# Nanobody substitutions against QslA

A cysteine near the end of a helix lay at the center of this site on QslA, the LasR-specific antiactivator of Pseudomonas. Every structure and outcome here reflects a computed view of the interface, not a laboratory measurement.

Target sequence: MYEYVSVPSAEGSPAIRTPWGDKYAPVIKDGVRCAETWLEGSSLPLWWALSHNRKCHRPGDYQEAFEAGFLLRLQQTLIIRREAVFPINQLRCLSL

Starting nanobody: QVQLVESGGGLVQPGGSLRLSCAASGFTFSDARFNWYRQVPGQGLEWVTSIYVDGDTDYADSVKGRFTVSRDNPKSTVSLQMNSLKPEDTGVYYCMATILLSPEPEHWGQGTQVTVSS

A model of the two together, with the target as the first chain:
């Protein structure tokens, strides 16, 4: 039975389970950290921040796990900001 | 300030050994992938080996089995043990770091000369 890594909750967003096993936990954490740094005001383009930082890890599955951590942290933040603009009851009433 | 300082180059006979060191400062050492490159006379810059953040390694085919890269996180140093040296290994060896969260894509040392000659 595989134990899957979760991206920890961000303020206001729940944790998100990934399909990656425990050996990828440090890599996913690095992806999360890089996304957080970008969100805090990085001058780098988003695609560059992702593509450059992931090169610190081995190509293939490790870089894919890095990307998962990075993109899931961004998703958690974007969902909070989207809900601030489009209230949850309105979005859920339109659900689908 | 990010600094990478290579040392340990020199003149050695074919079949000999050298150990290069790269002393790193100005950043969190454990957040970096380190790479060795070499500038071979008459050729472009050539990738030699990488040691990733987690300590895993890769080698160019031309050096596999002869070279070993290692990192010592407490001492903030990367080492390249070069055995069974050949004349074609002659060149300037550069340490390069790719650092998580760094705004710059690559950080390079000044290089150290390795000469393998009879």
């Amino acid at each position: 039975m595989y134990e899957y890594v979760s991206v920890p909750s961000a303020e206001g967003s729940p944790a998100i389970r990934t399909p990656w096993g425990d050996k990828y936990a440090p890599v996913i954490k690095d992806g999360v950290r890089c996304a957080e740094t970008w969100l805090e005001g990085s001058s780098l383009p988003l695609w560059w921040a992702l593509s450059h930082n992931r090169k610190c890890h081995r190509p293939g599955d490790y870089q894919e796990a890095f990307e998962a951590g990075f993109l899931l942290r961004l998703q958690q933040t974007l969902i909070i900001r989207r809900e601030a603009v489009f209230p949850i009851n309105q979005l859920r009433c339109l659900s689908l | 300030q990010v600094q990478l300082v290579e040392s340990g180059g020199g003149l050695v006979q074919p079949g000999g050994s050298l150990r290069l060191s790269c002393a790193a400062s100005g950043f969190t050492f454990s957040d970096a992938r380190f790479n060795w490159y070499r500038q071979v006379p008459g050729q472009g810059l050539e990738w030699v080996t990488s040691i990733y953040v987690d300590g895993d390694t890769d080698y160019a085919d031309s050096v596999k089995g002869r070279f070993t890269v290692s990192r010592d996180n407490p001492k903030s140093t990367v080492s390249l043990q070069m055995n069974s040296l050949k004349p074609e290994d002659t060149g300037v060896y550069y340490c390069m770091a790719t650092i998580l969260l760094s705004p710059e894509p690559e950080h390079w040392g000044q290089g150290t000369q390795v000469t393998v000659s009879s």

Numbering is sequential along each chain, not by an antibody scheme. Each candidate was made from and compared with the reference, the best design up to that point.

## Y52W and L100R

Binder Y52 in CDR2 lay against target H57, R58 and P59, and L100 in CDR3 touched target D30, N53, C56 and F66. Carrying Y52W and L100R, the binder was predicted to bind less well than the reference.

W52 kept the same partners, while R100 formed a salt bridge with target D30 and touched C34. Binder D31 lost its salt bridge to target R33, one of several losses that may have outweighed the gains.

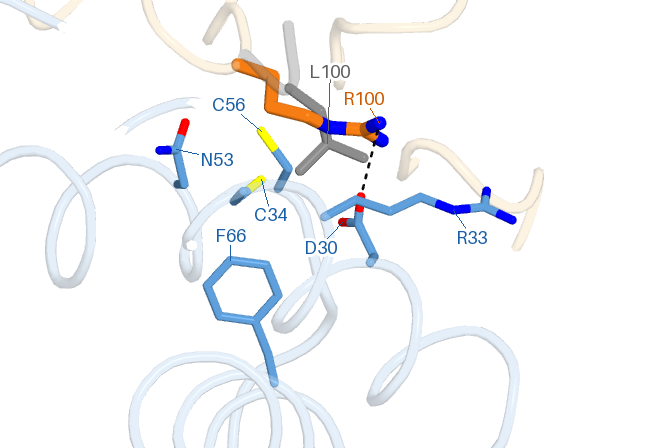
L100R, old side chain gray and new orange, with target D30, R33, N53 and C56 in blue. Each close-up shows one of several predicted models, with close polar atoms joined by dashes; the text follows the consensus of the predictions, so the two can differ.

## L100Q and P105V

Binder L100 sat beside polar target D30 and N53, and P105 in CDR3 touched target W48 and H52. For L100Q with P105V, binding was expected to rise, and this candidate became the reference.

Q100 hydrogen-bonded to target D30, R33 and the N53 backbone, while V105 kept the W48 contact. Binder I99 and S102 gained backbone hydrogen bonds to target H52 and W48, respectively. An amide plausibly suited these polar surroundings better than leucine, although neither substitution was tested alone.

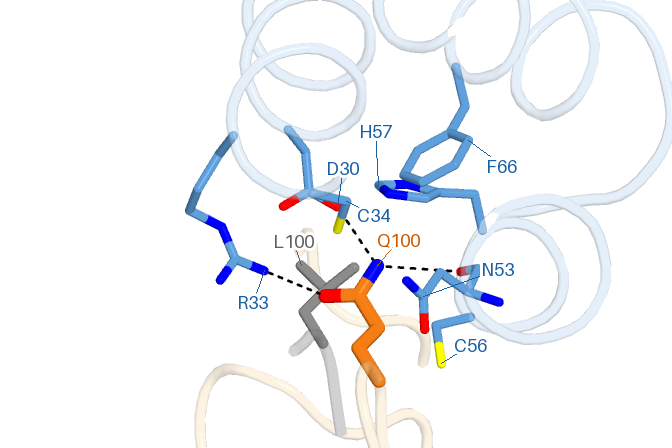
L100Q among target D30, R33, N53 and C56.

## Y52K and T57L

Binder Y52 covered target C56 through P59, and T57 made a backbone hydrogen bond to target R58. The predicted effect of Y52K with T57L was strongly unfavorable for binding.

The binder could not be placed reliably. Replacing a ring with a positive charge near target R58 may have contributed.

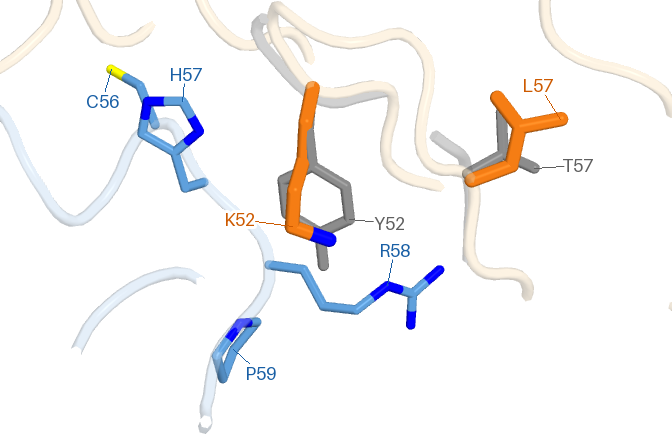
Y52K and T57L overlaid on the reference pose, with target C56 through P59.

## R33E and V105P

Binder R33 in CDR1 hydrogen-bonded to the target K55 backbone and touched C56, while V105 rested on target W48. Judged against the reference, R33E with V105P conferred diminished predicted binding.

E33 kept only the C56 contact, and P105 merely grazed target H52. The new negative charge or the lost W48 packing could have been responsible.

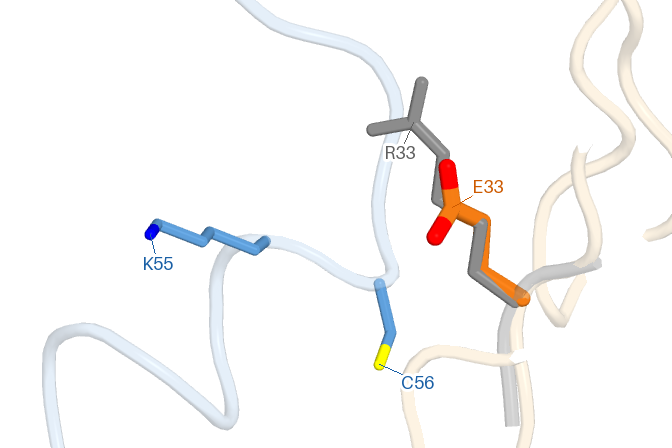
R33E beside target K55 and C56.

## R33Q and Q100P

Binder R33 bonded to the target K55 backbone, and Q100 to target D30, R33 and N53. Carrying R33Q and Q100P, the binder was greatly impaired in modelled binding.

Both new residues touched only target C56. Proline has no hydrogen-bonding side chain and restricts the backbone, so the loss of the glutamine's network was a likely cause.

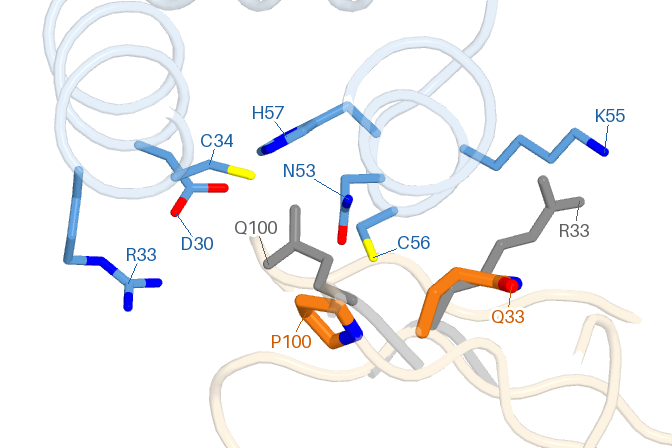
Q100P and R33Q with target D30, R33, N53, K55 and C56.

## R33K and V105E

Binder R33 contacted target K55 and C56, and V105 met target W48. For R33K with V105E, binding was expected to hold about level, and the reference stayed.

K33 still touched C56 and E105 still touched W48. The K55 hydrogen bond disappeared, suggesting that it was dispensable.

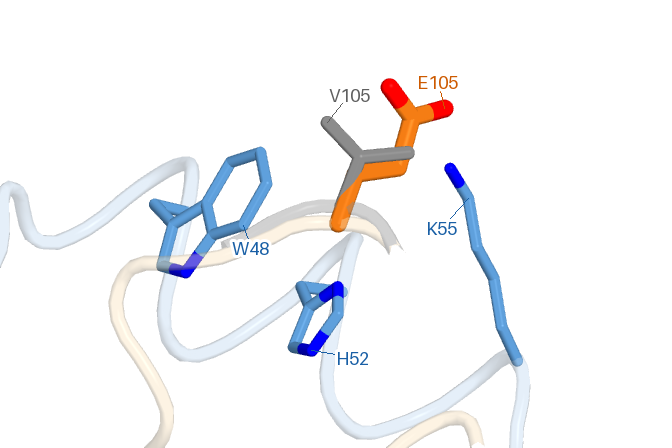
V105E near target W48, H52 and K55.

## T98V and I99N

In CDR3, binder T98 touched target C56 and I99 made a backbone hydrogen bond to target H52. The computed effect of T98V with I99N was highly unfavorable for binding.

No dependable pose emerged, so contacts could not explain the result.

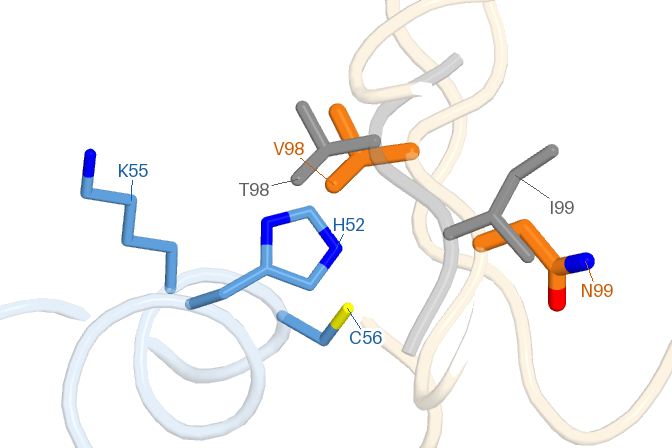
T98V and I99N beside target H52, K55 and C56.

## T57E and V105P

Binder T57 had a backbone hydrogen bond to target R58, and V105 leaned on target W48. Judged against the reference, T57E with V105P conferred essentially no change in predicted binding and was not kept.

Both contacts survived. A backbone bond can persist through a side-chain change, which probably explained the tolerance at position 57.

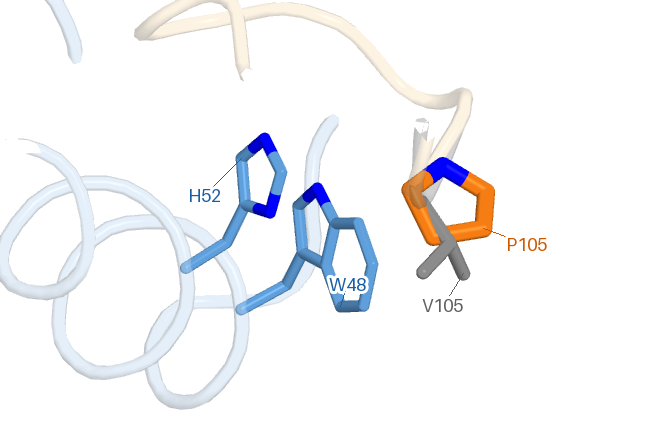
V105P with target W48 and H52.

## L101P and E104S

Binder L101 touched target T37 and made a backbone hydrogen bond to N53, while E104 brushed target W48 and H52. Carrying L101P and E104S, the binder was predicted to bind far less well.

Its placement was uncertain. Proline lacks a backbone NH and may have disrupted the N53 bond or the loop's shape.

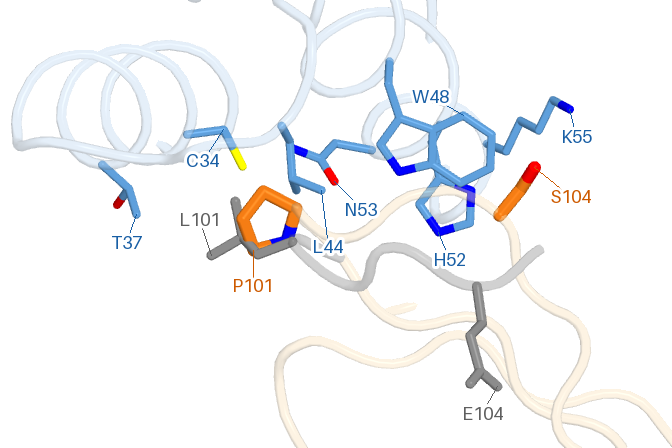
L101P and E104S overlaid on the reference pose, with target T37, W48, H52 and N53.

## Y52Q and Q100L

Binder Y52 spanned target C56 through P59, and Q100 hydrogen-bonded to target D30, R33 and N53. For Y52Q with Q100L, binding was expected to fall sharply.

The pose shifted, with Q52 bonding to the target C56 backbone and L100 meeting target C34 and T37. New contacts elsewhere apparently did not make up for losses that included binder D31's salt bridge and V53's backbone bond to target C56.

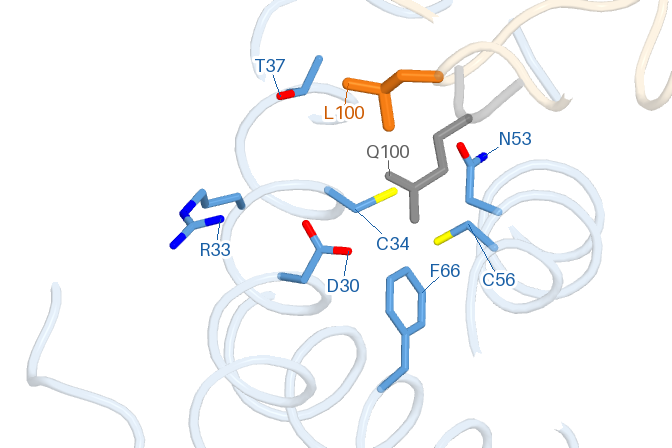
Q100L among target D30, R33, C34, T37 and N53.

## R33I and L101R

Binder R33 contacted target K55 and C56, and L101 contacted target T37 and N53. The modelled effect of R33I with L101R was strongly unfavorable for binding.

No trustworthy arrangement was found. Arginine may have been poorly accommodated near nonpolar target C34 and L44.

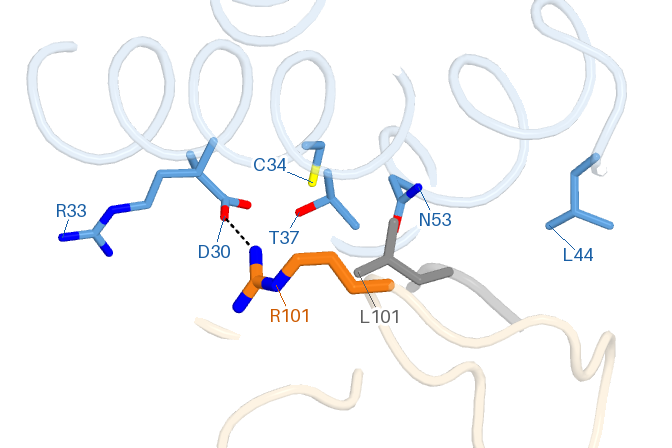
L101R near target C34, T37, L44 and N53.

## V53L and L101F

Binder V53 touched target C56 and H57 and paired backbones with C56, while L101 packed only against target T37. Judged against the reference, V53L with L101F conferred improved predicted binding, and both were carried forward.

L53 preserved the valine's contacts. F101 kept the backbone bond to target N53 and packed against C34, T37, W38, S42, L44, A49 and N53. The ring probably filled this pocket more completely, though L53 may also have helped.

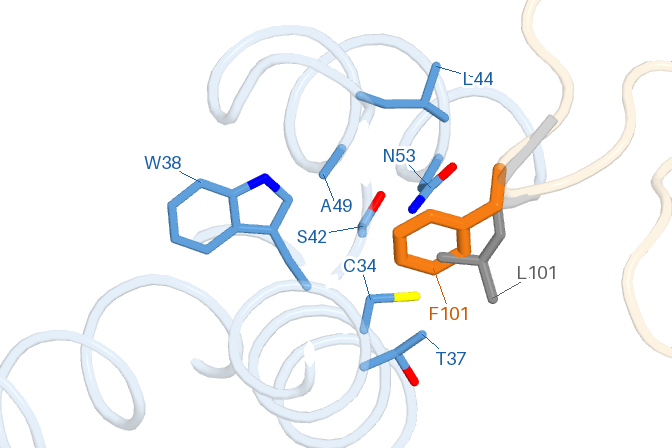
L101F among target C34, T37, W38, S42, L44, A49 and N53.

## R33L and V105Y

Binder R33 still reached target K55 and C56, and V105 target W48. Carrying R33L and V105Y, the binder was impaired in predicted binding.

L33 kept C56 and Y105 kept W48. The K55 bond was lost, but that had been tolerated with lysine, so the contacts left the decline unexplained.

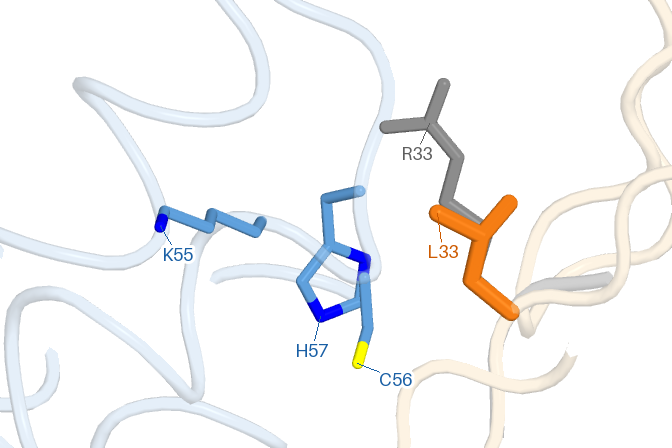
R33L beside target K55, C56 and H57.

## Y52K and L53M

Binder Y52 rested on target H57, R58 and P59, and L53 on target C56 and H57. For Y52K with L53M, binding was expected to drop steeply.

As with the earlier Y52K candidate, the pose was unreliable, which cast suspicion on the shared substitution.

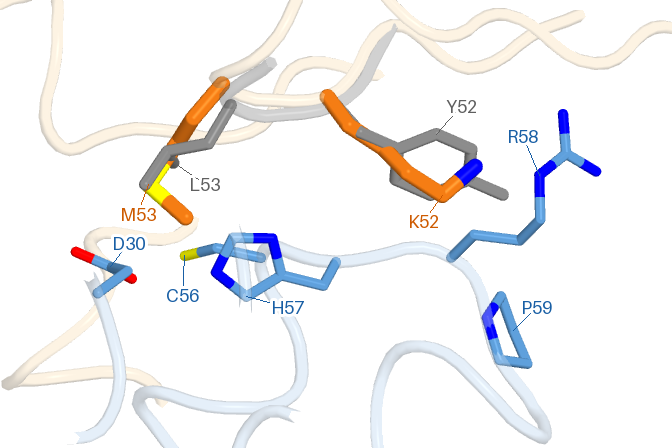
Y52K and L53M overlaid on the reference pose, with target D30 and C56 through P59.

## R33A and D56N

Binder R33 bonded to the target K55 backbone, and D56 in CDR2 formed a salt bridge with target R58. The predicted effect of R33A with D56N was favorable for binding, making this the new reference.

Both polar links went, leaving A33 against target C56 and N56 against target R58. Binder Y52, L53 and D54 gained contacts with target C56, D30 and V27, respectively. Less bulk or charge may have let CDR2 settle closer.

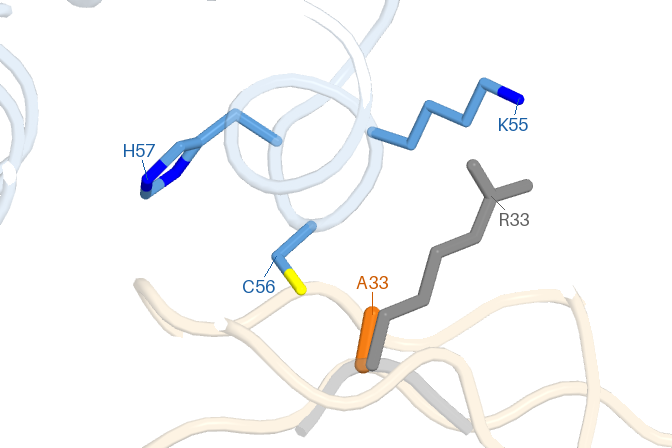
R33A with target K55, C56 and H57.

## Y52T and N56E

Binder Y52 again covered target C56 through P59, and N56 touched target R58. Judged against the reference, Y52T with N56E conferred greatly diminished predicted binding.

The binder's position was unresolved. Threonine was probably too small to replace the ring's broad surface.

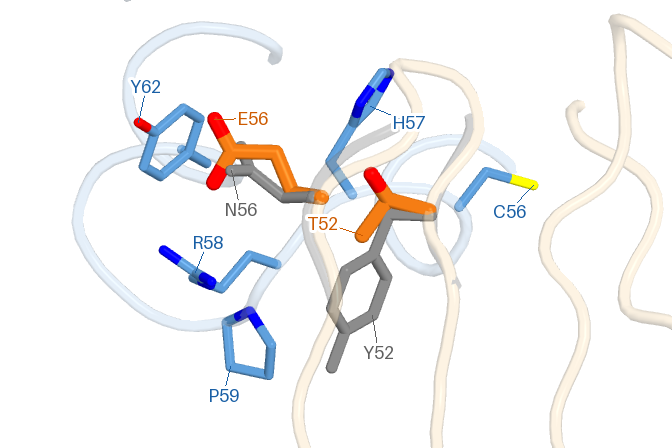
Y52T and N56E overlaid on the reference pose, with target C56 through P59 and Y62.

## L53T and Q100W

Binder L53 touched target D30, C56 and H57, and Q100 bonded to target D30, R33 and N53. Carrying L53T and Q100W, the binder was severely impaired in computed binding.

T53 kept the backbone pairing and hydrogen-bonded to target H57, but lost the leucine's packing. W100 packed broadly without the glutamine's hydrogen bonds. Either loss could have mattered.

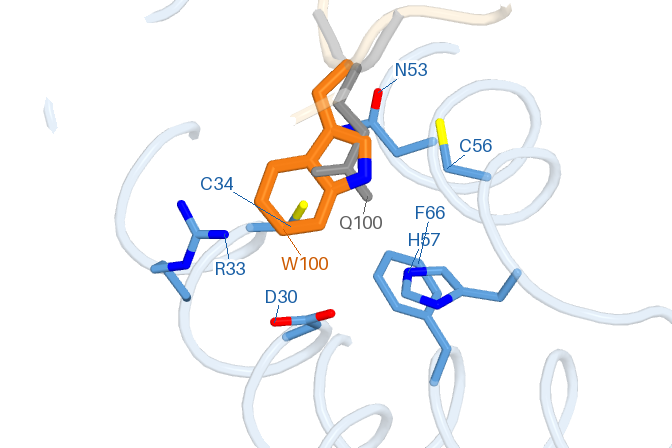
Q100W among target D30, R33, C34, N53 and C56.

## L53T and I99L

Binder L53 lay against target D30, C56 and H57, and I99 held its backbone bond to target H52. For L53T with I99L, binding was expected to fall a long way.

T53 retained target C56 and bonded to H57, while L99 only skimmed C56. The backbone bonds to target H52 and W48 vanished, as did the V27 contact, suggesting that both loops sat less snugly.

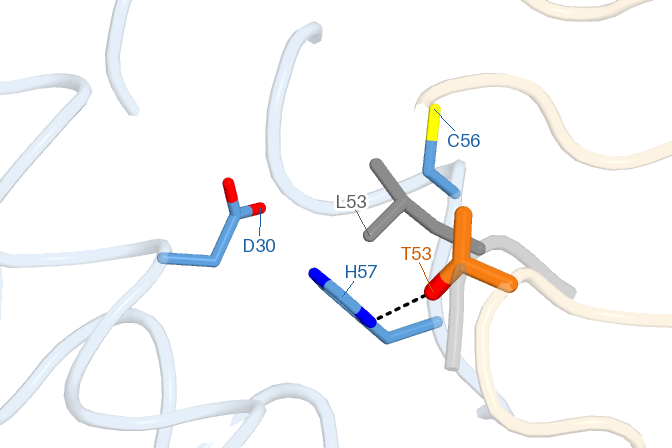
L53T beside target D30, C56 and H57.

## A33Y and T98N

Binder A33 and T98 both touched target C56. The modelled effect of A33Y with T98N was very unfavorable for binding.

Y33 reached target K55 and C56, N98 made only glancing contacts, and binder L53 lost target D30. Crowding around the cysteine was a plausible reason.

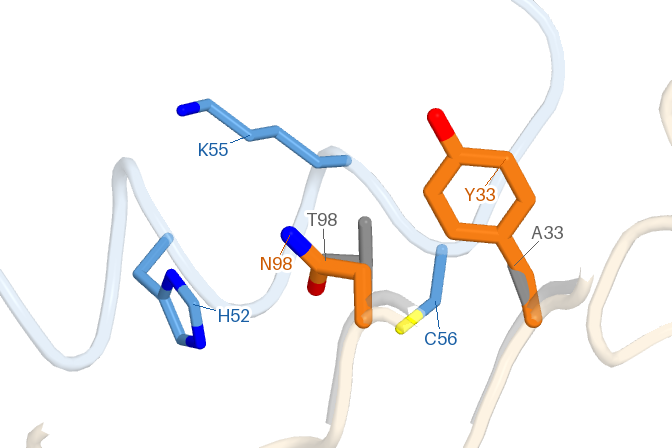
A33Y and T98N with target H52, K55 and C56.

## The resulting design

The best design carried R33A, V53L, D56N, L100Q, L101F and P105V. It was predicted to bind far better than the start, with a confidently modelled interface.

Final sequence: QVQLVESGGGLVQPGGSLRLSCAASGFTFSDAAFNWYRQVPGQGLEWVTSIYLDGNTDYADSVKGRFTVSRDNPKSTVSLQMNSLKPEDTGVYYCMATIQFSPEVEHWGQGTQVTVSS

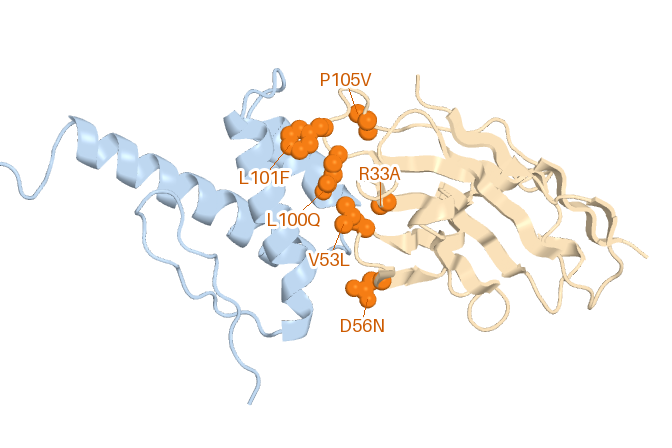
The final complex, target pale blue and binder pale orange, with side chains that differ from the start as orange spheres.

## What the target wants

In CDR3, the predictions favored a hydrogen-bonding amide at binder position 100, facing target D30, R33 and N53, and a nonpolar ring at 101, in the pocket around target W38 and L44. Backbone bonds from binder I99 and S102 flanked that pair.

In CDR2, they favored tyrosine at 52 across target C56 through P59 and leucine at 53 beside the cysteine. A small residue at binder position 33 did well together with a neutral one at 56. Binder D31 and D58 supplied salt bridges to target R33 and R58, respectively, while binder positions 57 and 105 tolerated some variation.

The predictions disfavored candidates that replaced binder Y52, altered T98 or I99, put threonine at 53, put tryptophan at 100, or placed proline or arginine at 100 or 101. Because substitutions always came in pairs, these single-position preferences remain inferences.